Nanobody substitutions at a helical site on a DUF5069 protein

A surface that mixes charged, polar and apolar groups poses a problem of balance, since a binder must cover exposed carbon while compensating any polar group that it takes out of water. The site considered here, on a DUF5069 domain-containing protein from a Verrucomicrobiota bacterium, sets glutamates, serines and basic residues beside tyrosine, leucine and methionine, on helices and their adjoining loops. The binders are a ranked series of nanobody (VHH) variants. All structures and effects on binding come from computation, and none has been measured.

The target sequence is: MKNLGLRSPFDKLAGLVYFARMVDQIRAHAHGELPPDYQANLGKGLDEHCANFLGVTYNLLVQYVNKGLSDEAILESCFSMGHRPSETEIYMWNEFMLKRGWHDDASRTLKQLKREEGLVARSEVETIFQLIDAAEGRPPHPNHYDGSCLDEISLVVDGRRHSPPSSYETRELFAPTPGYVTNGLQQARAFPLALD

The starting nanobody is: QVQLQESGGGLVQPGGSLRLSCAASGFTENTLSMSWVRQAPGEGREWVSSISVQNKRTYYADSVKGRFTIARDNVKNTLYLLMDSLKSDDTAVYYCAKSDYVPVGNEDFDYWGQGTQVTVSS

This is the structural model for those sequences.
């Protein structure tokens, strides 16, 4: 178990997960406080996703951190130089990052990292974010969903409300199907689909 | 050569208004933001407001939010600070500054003007 004093990848700044953690890593490296195995991953993987999401290079982020800027100034400078995300883009970024390693192209990497960190028996660790917290001795991240998601994915079909399947089947709903938006009426419901 | 020249300061009564100007010359290409920073007698510098050059987004310290307005004339390369509802606590030398980042707090700056005095007293 490693206690490095880095913020959790779950921690938010301006609504964004991971960015605060990435800045902590860059600061720790600049001070000679980042272990060699963490140094090998700088600017890659999740760091690269974050830089690309903000529309800046990783090296620009390092330059801002080395100027001694506050977290907020670094982020606002990235927004000005690159891209300021919308609320929808922030939501999609957070959902994507939170699930990295779960049934995706990072799953093999997660499995290997669990072996390296001695966490194979921890079956509740299913994502890279969860792995980082477990490896660094933080308690499991609490579930932040309060039931609002269930309301958003409840479907109304033929005037009757239906619960979606136990696995959320988003493929047909979000594969920009025209039936979702046909609307002399401005769509009485966002998801008029009859069946899962 | 970078030059920043502030003007428009003066003596004003509480509740009054002033407009500060900052003429910039010598460079524009690597500037990401322009800012106003103030220094009251015997105190450190306090960031007041910034404007991003590219997207024109504005930022204000909590102490001036709702009372001060920052604006920039791109053609004249001139920065303005419109100060309304002035208080005695606003008494300070006001400096124009530029940065290759967006300050949102009391960060250091590389380039400063000479400053213009604003005095708010009855």
């Amino acid at each position: 178990m490693k206690n490095l004093g880095l913020r959790s990848p779950f921690d938010k700044l301006a609504g964004l997960v991971y960015f605060a953690r990435m800045v902590d890593q860059i600061r720790a490296h600049a001070h000679g406080e980042l272990p060699p195995d963490y140094q090998a991953n700088l600017g890659k993987g999740l760091d690269e996703h974050c830089a690309n999401f903000l529309g800046v290079t990783y090296n620009l982020l390092v330059q801002y951190v080395n100027k001694g800027l506050s977290d907020e100034a670094i982020l606002e400078s990235c927004f000005s130089m690159g891209h300021r995300p919308s609320e929808t883009e922030i939501y999609m970024w957070n959902e994507f990052m939170l699930k990295r390693g779960w049934h995706d192209d990072a799953s093999r990497t997660l499995k290997q990292l669990k072996r390296e960190e001695g966490l194979v028996a921890r079956s509740e660790v299913e994502t890279i974010f969860q792995l980082i917290d477990a490896a660094e001795g933080r308690p499991p991240h609490p579930n932040h969903y309060d039931g609002s998601c269930l309301d958003e994915i409840s479907l109304v079909v033929d005037g009757r409300r239906h619960s979606p399947p136990s696995s959320y089947e988003t493929r047909e709903l979000f594969a920009p199907t025209p039936g979702y938006v046909t609307n002399g009426l401005q769509q009485a419901r966002a998801f008029p689909l009859a069946l899962d | 050569q970078v030059q920043l020249q502030e003007s428009g300061g003066g003596l004003v009564q509480p509740g009054g208004s002033l407009r500060l100007s900052c003429a910039a010359s010598g460079f524009t290409e690597n500037t990401l933001s322009m800012s106003w920073v103030r220094q009251a007698p015997g105190e450190g510098r306090e960031w007041v407001s910034s404007i991003s050059v590219q997207n024109k987004r504005t930022y204000y310290a909590d102490s001036v939010k709702g009372r001060f307005t920052i604006a920039r004339d791109n053609v004249k390369n001139t920065l303005y600070l419109l100060m309304d509802s002035l208080k005695s606590d606003d008494t300070a030398v006001y400096y124009c500054a530029k940065s290759d980042y967006v300050p949102v707090g009391n960060e250091d700056f590389d380039y400063w003007g000479q400053g213009t005095q604003v005095t708010v007293s009855s």

Numbering is sequential along each chain and follows no antibody scheme. At the start, the binder's CDR3 supplies Asp100, Tyr101, Val102, Val104 and Glu107, which meet the target between Tyr64 and Ser77. Leu32 in CDR1 and Ser52, Arg57 and Tyr59 in CDR2 meet the stretch from target Glu76 to Arg84. Each design is compared with the template, meaning the best design so far, and every substitution is in the binder.

The first design changes Lys56 to Gly in CDR2 and Val104 to Ile in CDR3, and predicted binding is about the same. Position 56 has no stable contact with the target in either form, while isoleucine lies against target Glu72, Ala73 and Glu76 just as valine does. Elsewhere, binder Arg57 gains a salt bridge to Glu76, but binder Ser52 and Glu107 lose their hydrogen bonds to target Ser80 and Ser70. These changes may offset each other, and neither substitution is kept.

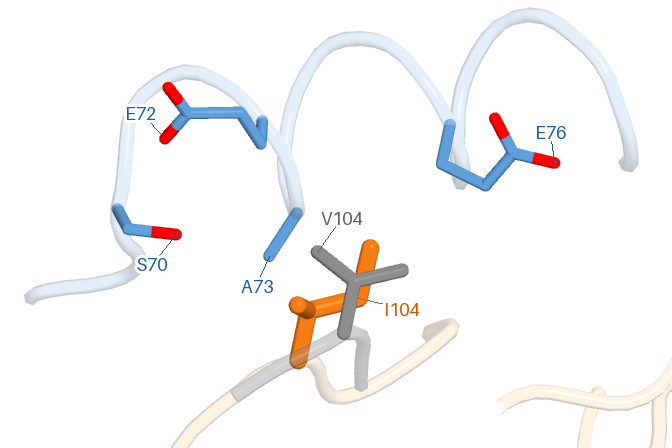
Val104 to Ile near target Ser70, Glu72, Ala73 and Glu76, with the old side chain gray, the new one orange and target residues blue. Each close-up shows one of several predicted models, with close polar atoms joined by dashes; the text goes by what most predictions agree on, which may be fewer bonds.

With Leu32 to Phe and Ser52 to Arg, predicted affinity falls sharply. In the template, Leu32 rests against target Ser77 and Ser80, and Ser52 hydrogen bonds to Ser80. The variant cannot be placed reliably and is set aside. Two larger side chains may crowd the surface around Ser80, although their separate effects are unknown.

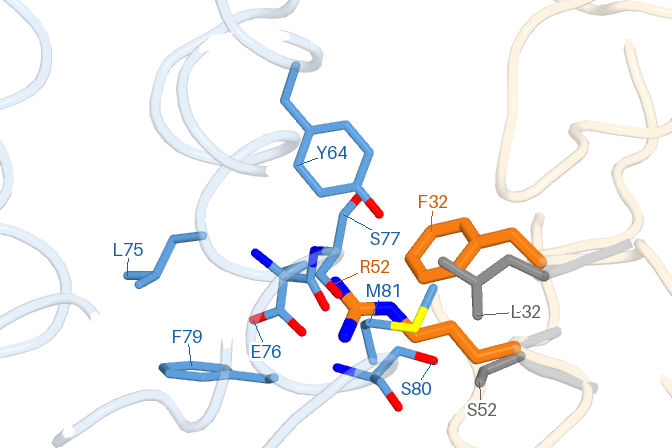
Leu32 to Phe and Ser52 to Arg, overlaid on the template pose, with target residues including Ser77, Ser80 and Met81.

Combining Ser52 to Tyr with Tyr59 to Asp makes the modelled interaction much weaker, so the template stands. Tyr59 normally lies against target Glu76 and hydrogen bonds to it. No dependable pose emerges for the variant, but aspartate would bring a negative charge toward that glutamate, and a ring at position 52 may not fit where serine bonds to target Ser80. Either could account for the loss.

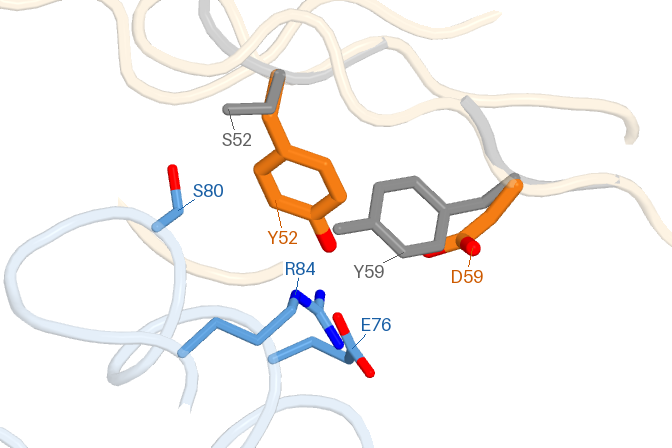
Tyr59 to Asp and Ser52 to Tyr on the template pose, beside target Glu76, Ser80 and Arg84.

Tyr101 to Leu, made alone, is predicted to diminish binding greatly and is dropped. The tyrosine sits against target Tyr64, Lys67 and Leu69, whereas the leucine variant has no well-defined placement. Hydrophobicity alone seems insufficient here, perhaps because a flat ring spans these side chains in a way that a shorter, branched group cannot.

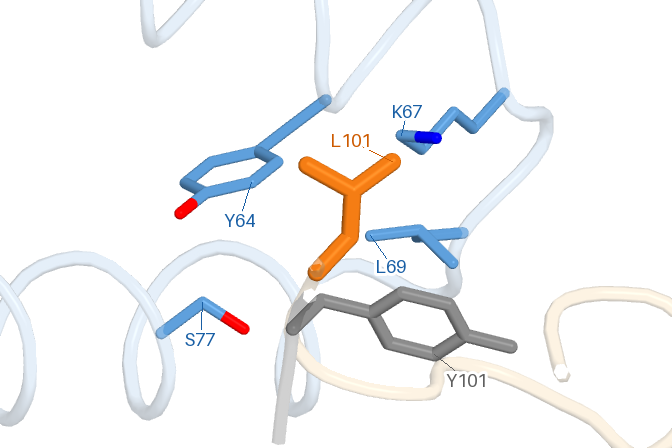
Tyr101 to Leu on the template pose, with target Tyr64, Lys67, Leu69 and Ser77.

On changing Asp100 to Asn, computed binding goes down, and the aspartate stays. It forms a salt bridge with target Lys67, and asparagine offers nearly the same shape without the charge. The variant's pose is uncertain, but the comparison suggests that the charge itself contributes.

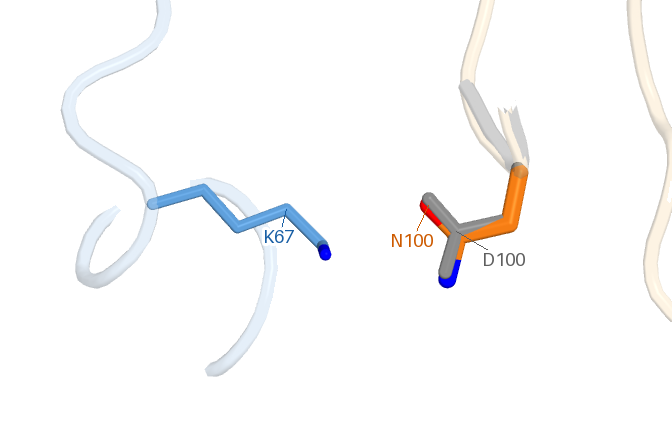
Asp100 to Asn on the template pose, beside target Lys67.

The next design changes Val102 to Ile, and predicted affinity rises. Isoleucine preserves the packing against target Glu76 and Ser77 and the backbone hydrogen bond to Ser77, and it also reaches Ser80. Its extra carbon probably fills a little space along the helix while retaining valine's branching next to the backbone. This design becomes the template.

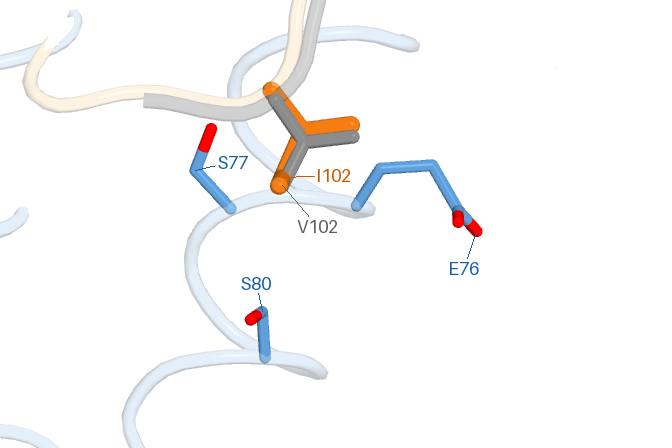
Val102 to Ile with target Glu76, Ser77 and Ser80.

Arg57 to Lys together with Ile102 to Leu gives far weaker predicted binding, and neither is retained. In the template, Arg57 lies against target Arg84 despite their like charges, and Ile102 covers target Glu76, Ser77 and Ser80. The variant has no trustworthy pose. Because both substitutions conserve chemical class, shape is a likely cause, through loss of the flat guanidinium group, the shifted branch point, or both.

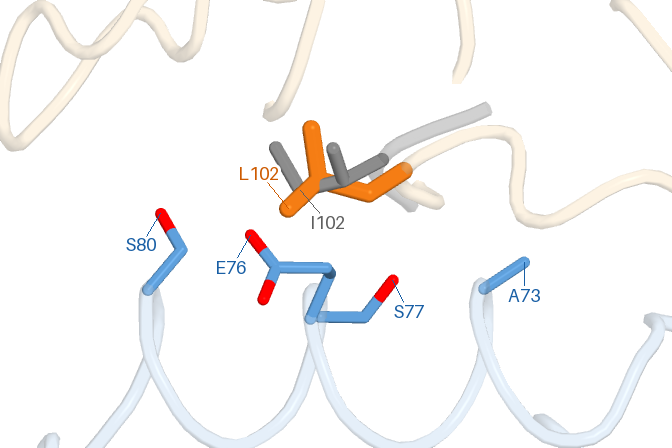
Ile102 to Leu on the template pose, with target Ala73, Glu76, Ser77 and Ser80.

After Asp100 to Lys, computed binding drops steeply, leaving the template unchanged. The aspartate here makes a backbone hydrogen bond to target Tyr64 as well as its salt bridge to Lys67. The new contacts cannot be assigned, but repulsion between two lysines would explain why reversing the charge appears costlier than removing it.

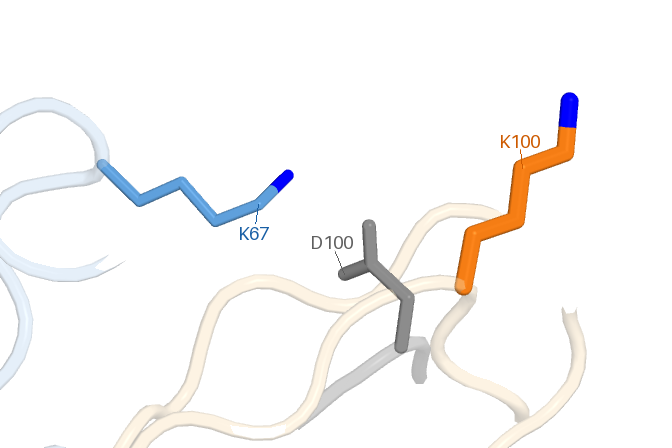
Asp100 to Lys on the template pose, next to target Lys67.

A design carrying Tyr59 to Arg and Tyr101 to Thr has much lower predicted affinity and is discarded. It removes one ring from target Glu76 and another from target Tyr64 and Leu69, and no convincing complex results. Arginine could in principle pair with Glu76, but any such benefit seems outweighed by the loss of one or both aromatic contacts.

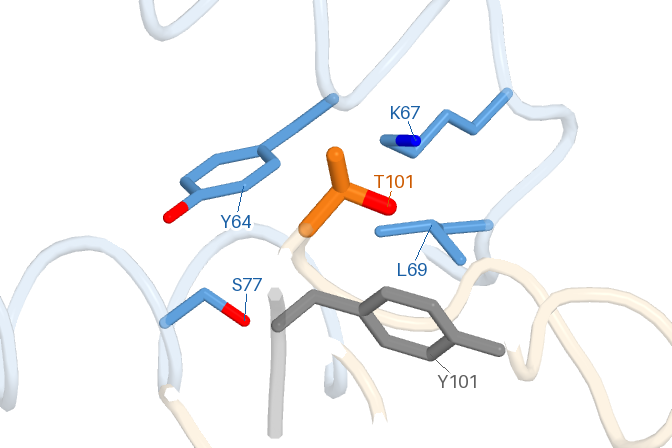
Tyr101 to Thr on the template pose, with target Tyr64, Lys67, Leu69 and Ser77.

Gln54 to Arg in CDR2, paired with Tyr101 to Phe, is predicted to boost binding. Glutamine only grazes target Ser80 and Met81, whereas arginine hydrogen bonds to the Ser80 backbone and lies against Met81. Phenylalanine keeps the ring contacts with target Tyr64 and Leu69, so the hydroxyl appears dispensable. The added contacts belong to arginine, but the gain cannot be assigned to either substitution alone. Both enter the template.

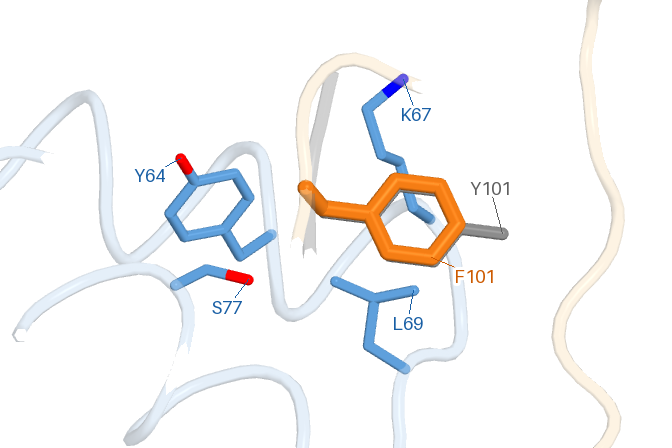
Tyr101 to Phe among target Tyr64, Lys67, Leu69 and Ser77.

With Asp108 to Pro in CDR3, the modelled interaction gets stronger. Aspartate has no persistent target contact, while proline settles against Gly68 and Leu69 in a target loop. Binder Glu107 also gains a hydrogen bond to the backbone of target Ser70, although binder Ser52 loses its bond to Ser80. Proline plausibly helps by covering apolar surface and restraining CDR3, and it is carried forward.

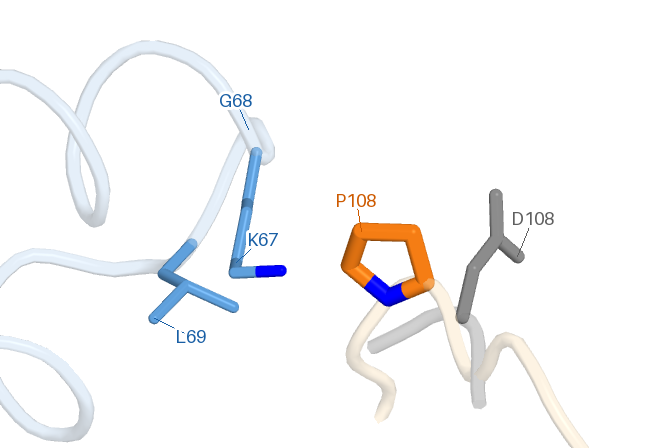
Asp108 to Pro beside target Lys67, Gly68 and Leu69.

Changing Val53 to Leu in CDR2 leaves predicted affinity essentially level. Neither side chain engages the target steadily, so the added carbon presumably has nothing to cover. The template keeps valine.

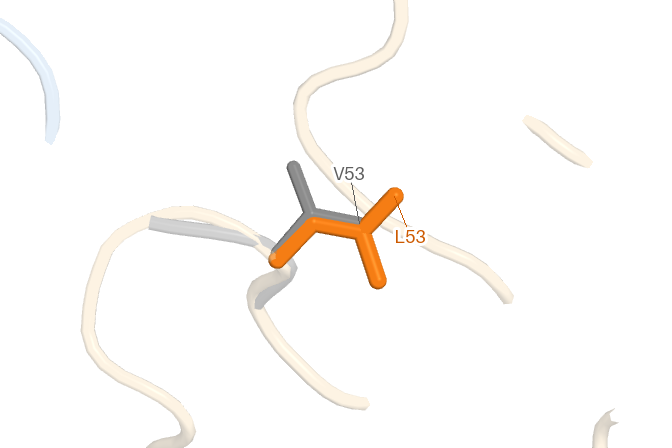
Val53 to Leu, with no target residue near enough to be drawn.

Lys56 to Gly, now made alone, has little effect on computed binding and is not adopted. Neither residue holds a contact with the target. A salt bridge between binder Asp110 and target Lys67 disappears without evident cost, an indirect change that the contacts at position 56 do not explain.

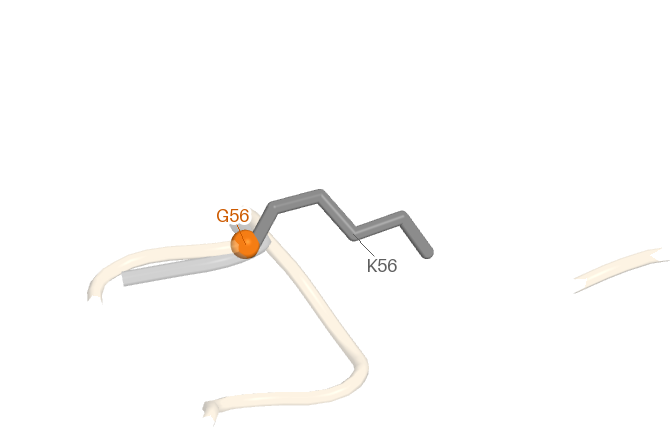
Lys56 to Gly, with no target residue within drawing range.

For Ser52 to Asn with Ile102 to Asn, predicted binding is much weaker, and the template is retained. The nanobody adopts a different pose. Ser52 lightly touches target Ser80 in the template, whereas Asn52 hydrogen bonds to target Glu117 and the backbone of Glu116. Position 102 gives up target Glu76, Ser77 and Ser80 and merely brushes Gln112 and Arg115. Losing the apolar side chain may undo the original fit, though the change at position 52 could contribute.

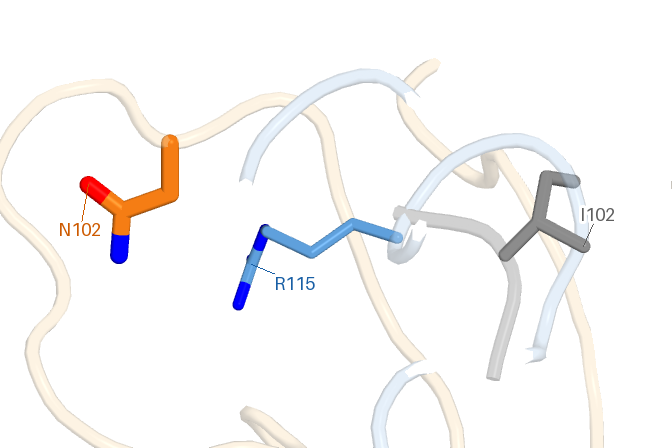
Ile102 to Asn near target Arg115, with the template laid onto the new pose.

Arg57 to His and Phe101 to Leu together send computed binding far down, and both are rejected. The template's Arg57 forms a salt bridge with target Glu76 while lying against Arg84, and Phe101 covers target Tyr64, Lys67 and Leu69. The variant's placement is unresolved. Leucine's earlier result at position 101 makes the missing ring a likely cause, and the shorter, mostly neutral histidine may also forfeit the salt bridge.

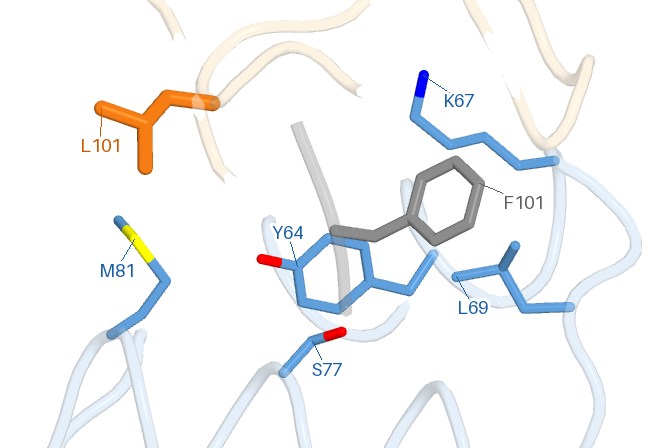
Phe101 to Leu on the template pose, with target Tyr64, Lys67, Leu69, Ser77 and Met81.

Ile102 to Arg weakens the modelled interaction severely, so isoleucine remains. Its close fit against target Glu76, Ser77 and Ser80 gives way to a complex that cannot be modelled with confidence. Even with a glutamate nearby, a long, charged side chain is probably too bulky and too costly to dehydrate in this space.

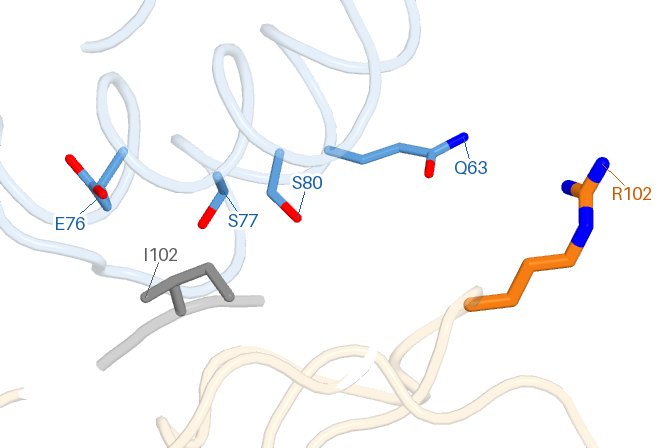
Ile102 to Arg on the template pose, with target Gln63, Glu76, Ser77 and Ser80.

The best design overall carries Gln54 to Arg, Tyr101 to Phe, Val102 to Ile and Asp108 to Pro. Its predicted binding is far stronger than that of the start, and its interface is modelled with confidence.

Its sequence is: QVQLQESGGGLVQPGGSLRLSCAASGFTENTLSMSWVRQAPGEGREWVSSISVRNKRTYYADSVKGRFTIARDNVKNTLYLLMDSLKSDDTAVYYCAKSDFIPVGNEPFDYWGQGTQVTVSS

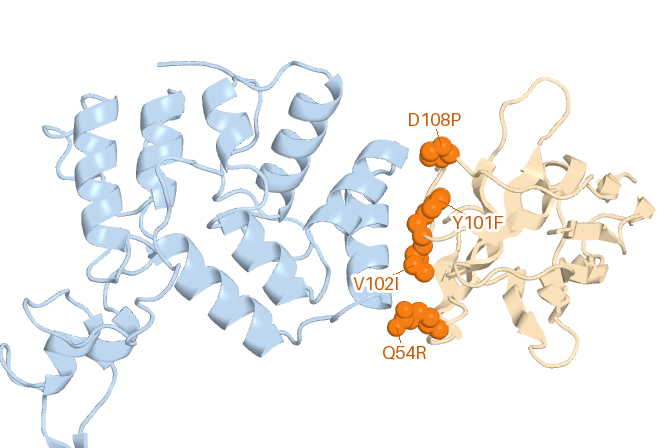
The whole final complex, with the target pale blue, the binder pale orange and side chains that differ from the start as orange spheres.

Against this target, the predictions favor a closely fitted CDR3. They prefer an aromatic ring at binder position 101 over target Tyr64, Lys67 and Leu69, isoleucine at 102 against Glu76, Ser77 and Ser80, and proline at 108 on Gly68 and Leu69. A negative charge at 100 complements target Lys67. Binder Val104, Glu107 and Asp110 add contacts whose individual worth is not isolated.

Outside CDR3, the favored design sets Leu32 and Arg54 against target Met81 and directs Arg57 and Tyr59 toward target Glu76, with a small serine at 52, although the evidence for these positions comes from paired substitutions. The changes tried at 53 and 56 make little predicted difference. The predictions argue against neutralizing or reversing the charge at 100, removing the ring at 101 and placing arginine at 102. More tentatively, they disfavor leucine or asparagine at 102 and added bulk at 32 and 52.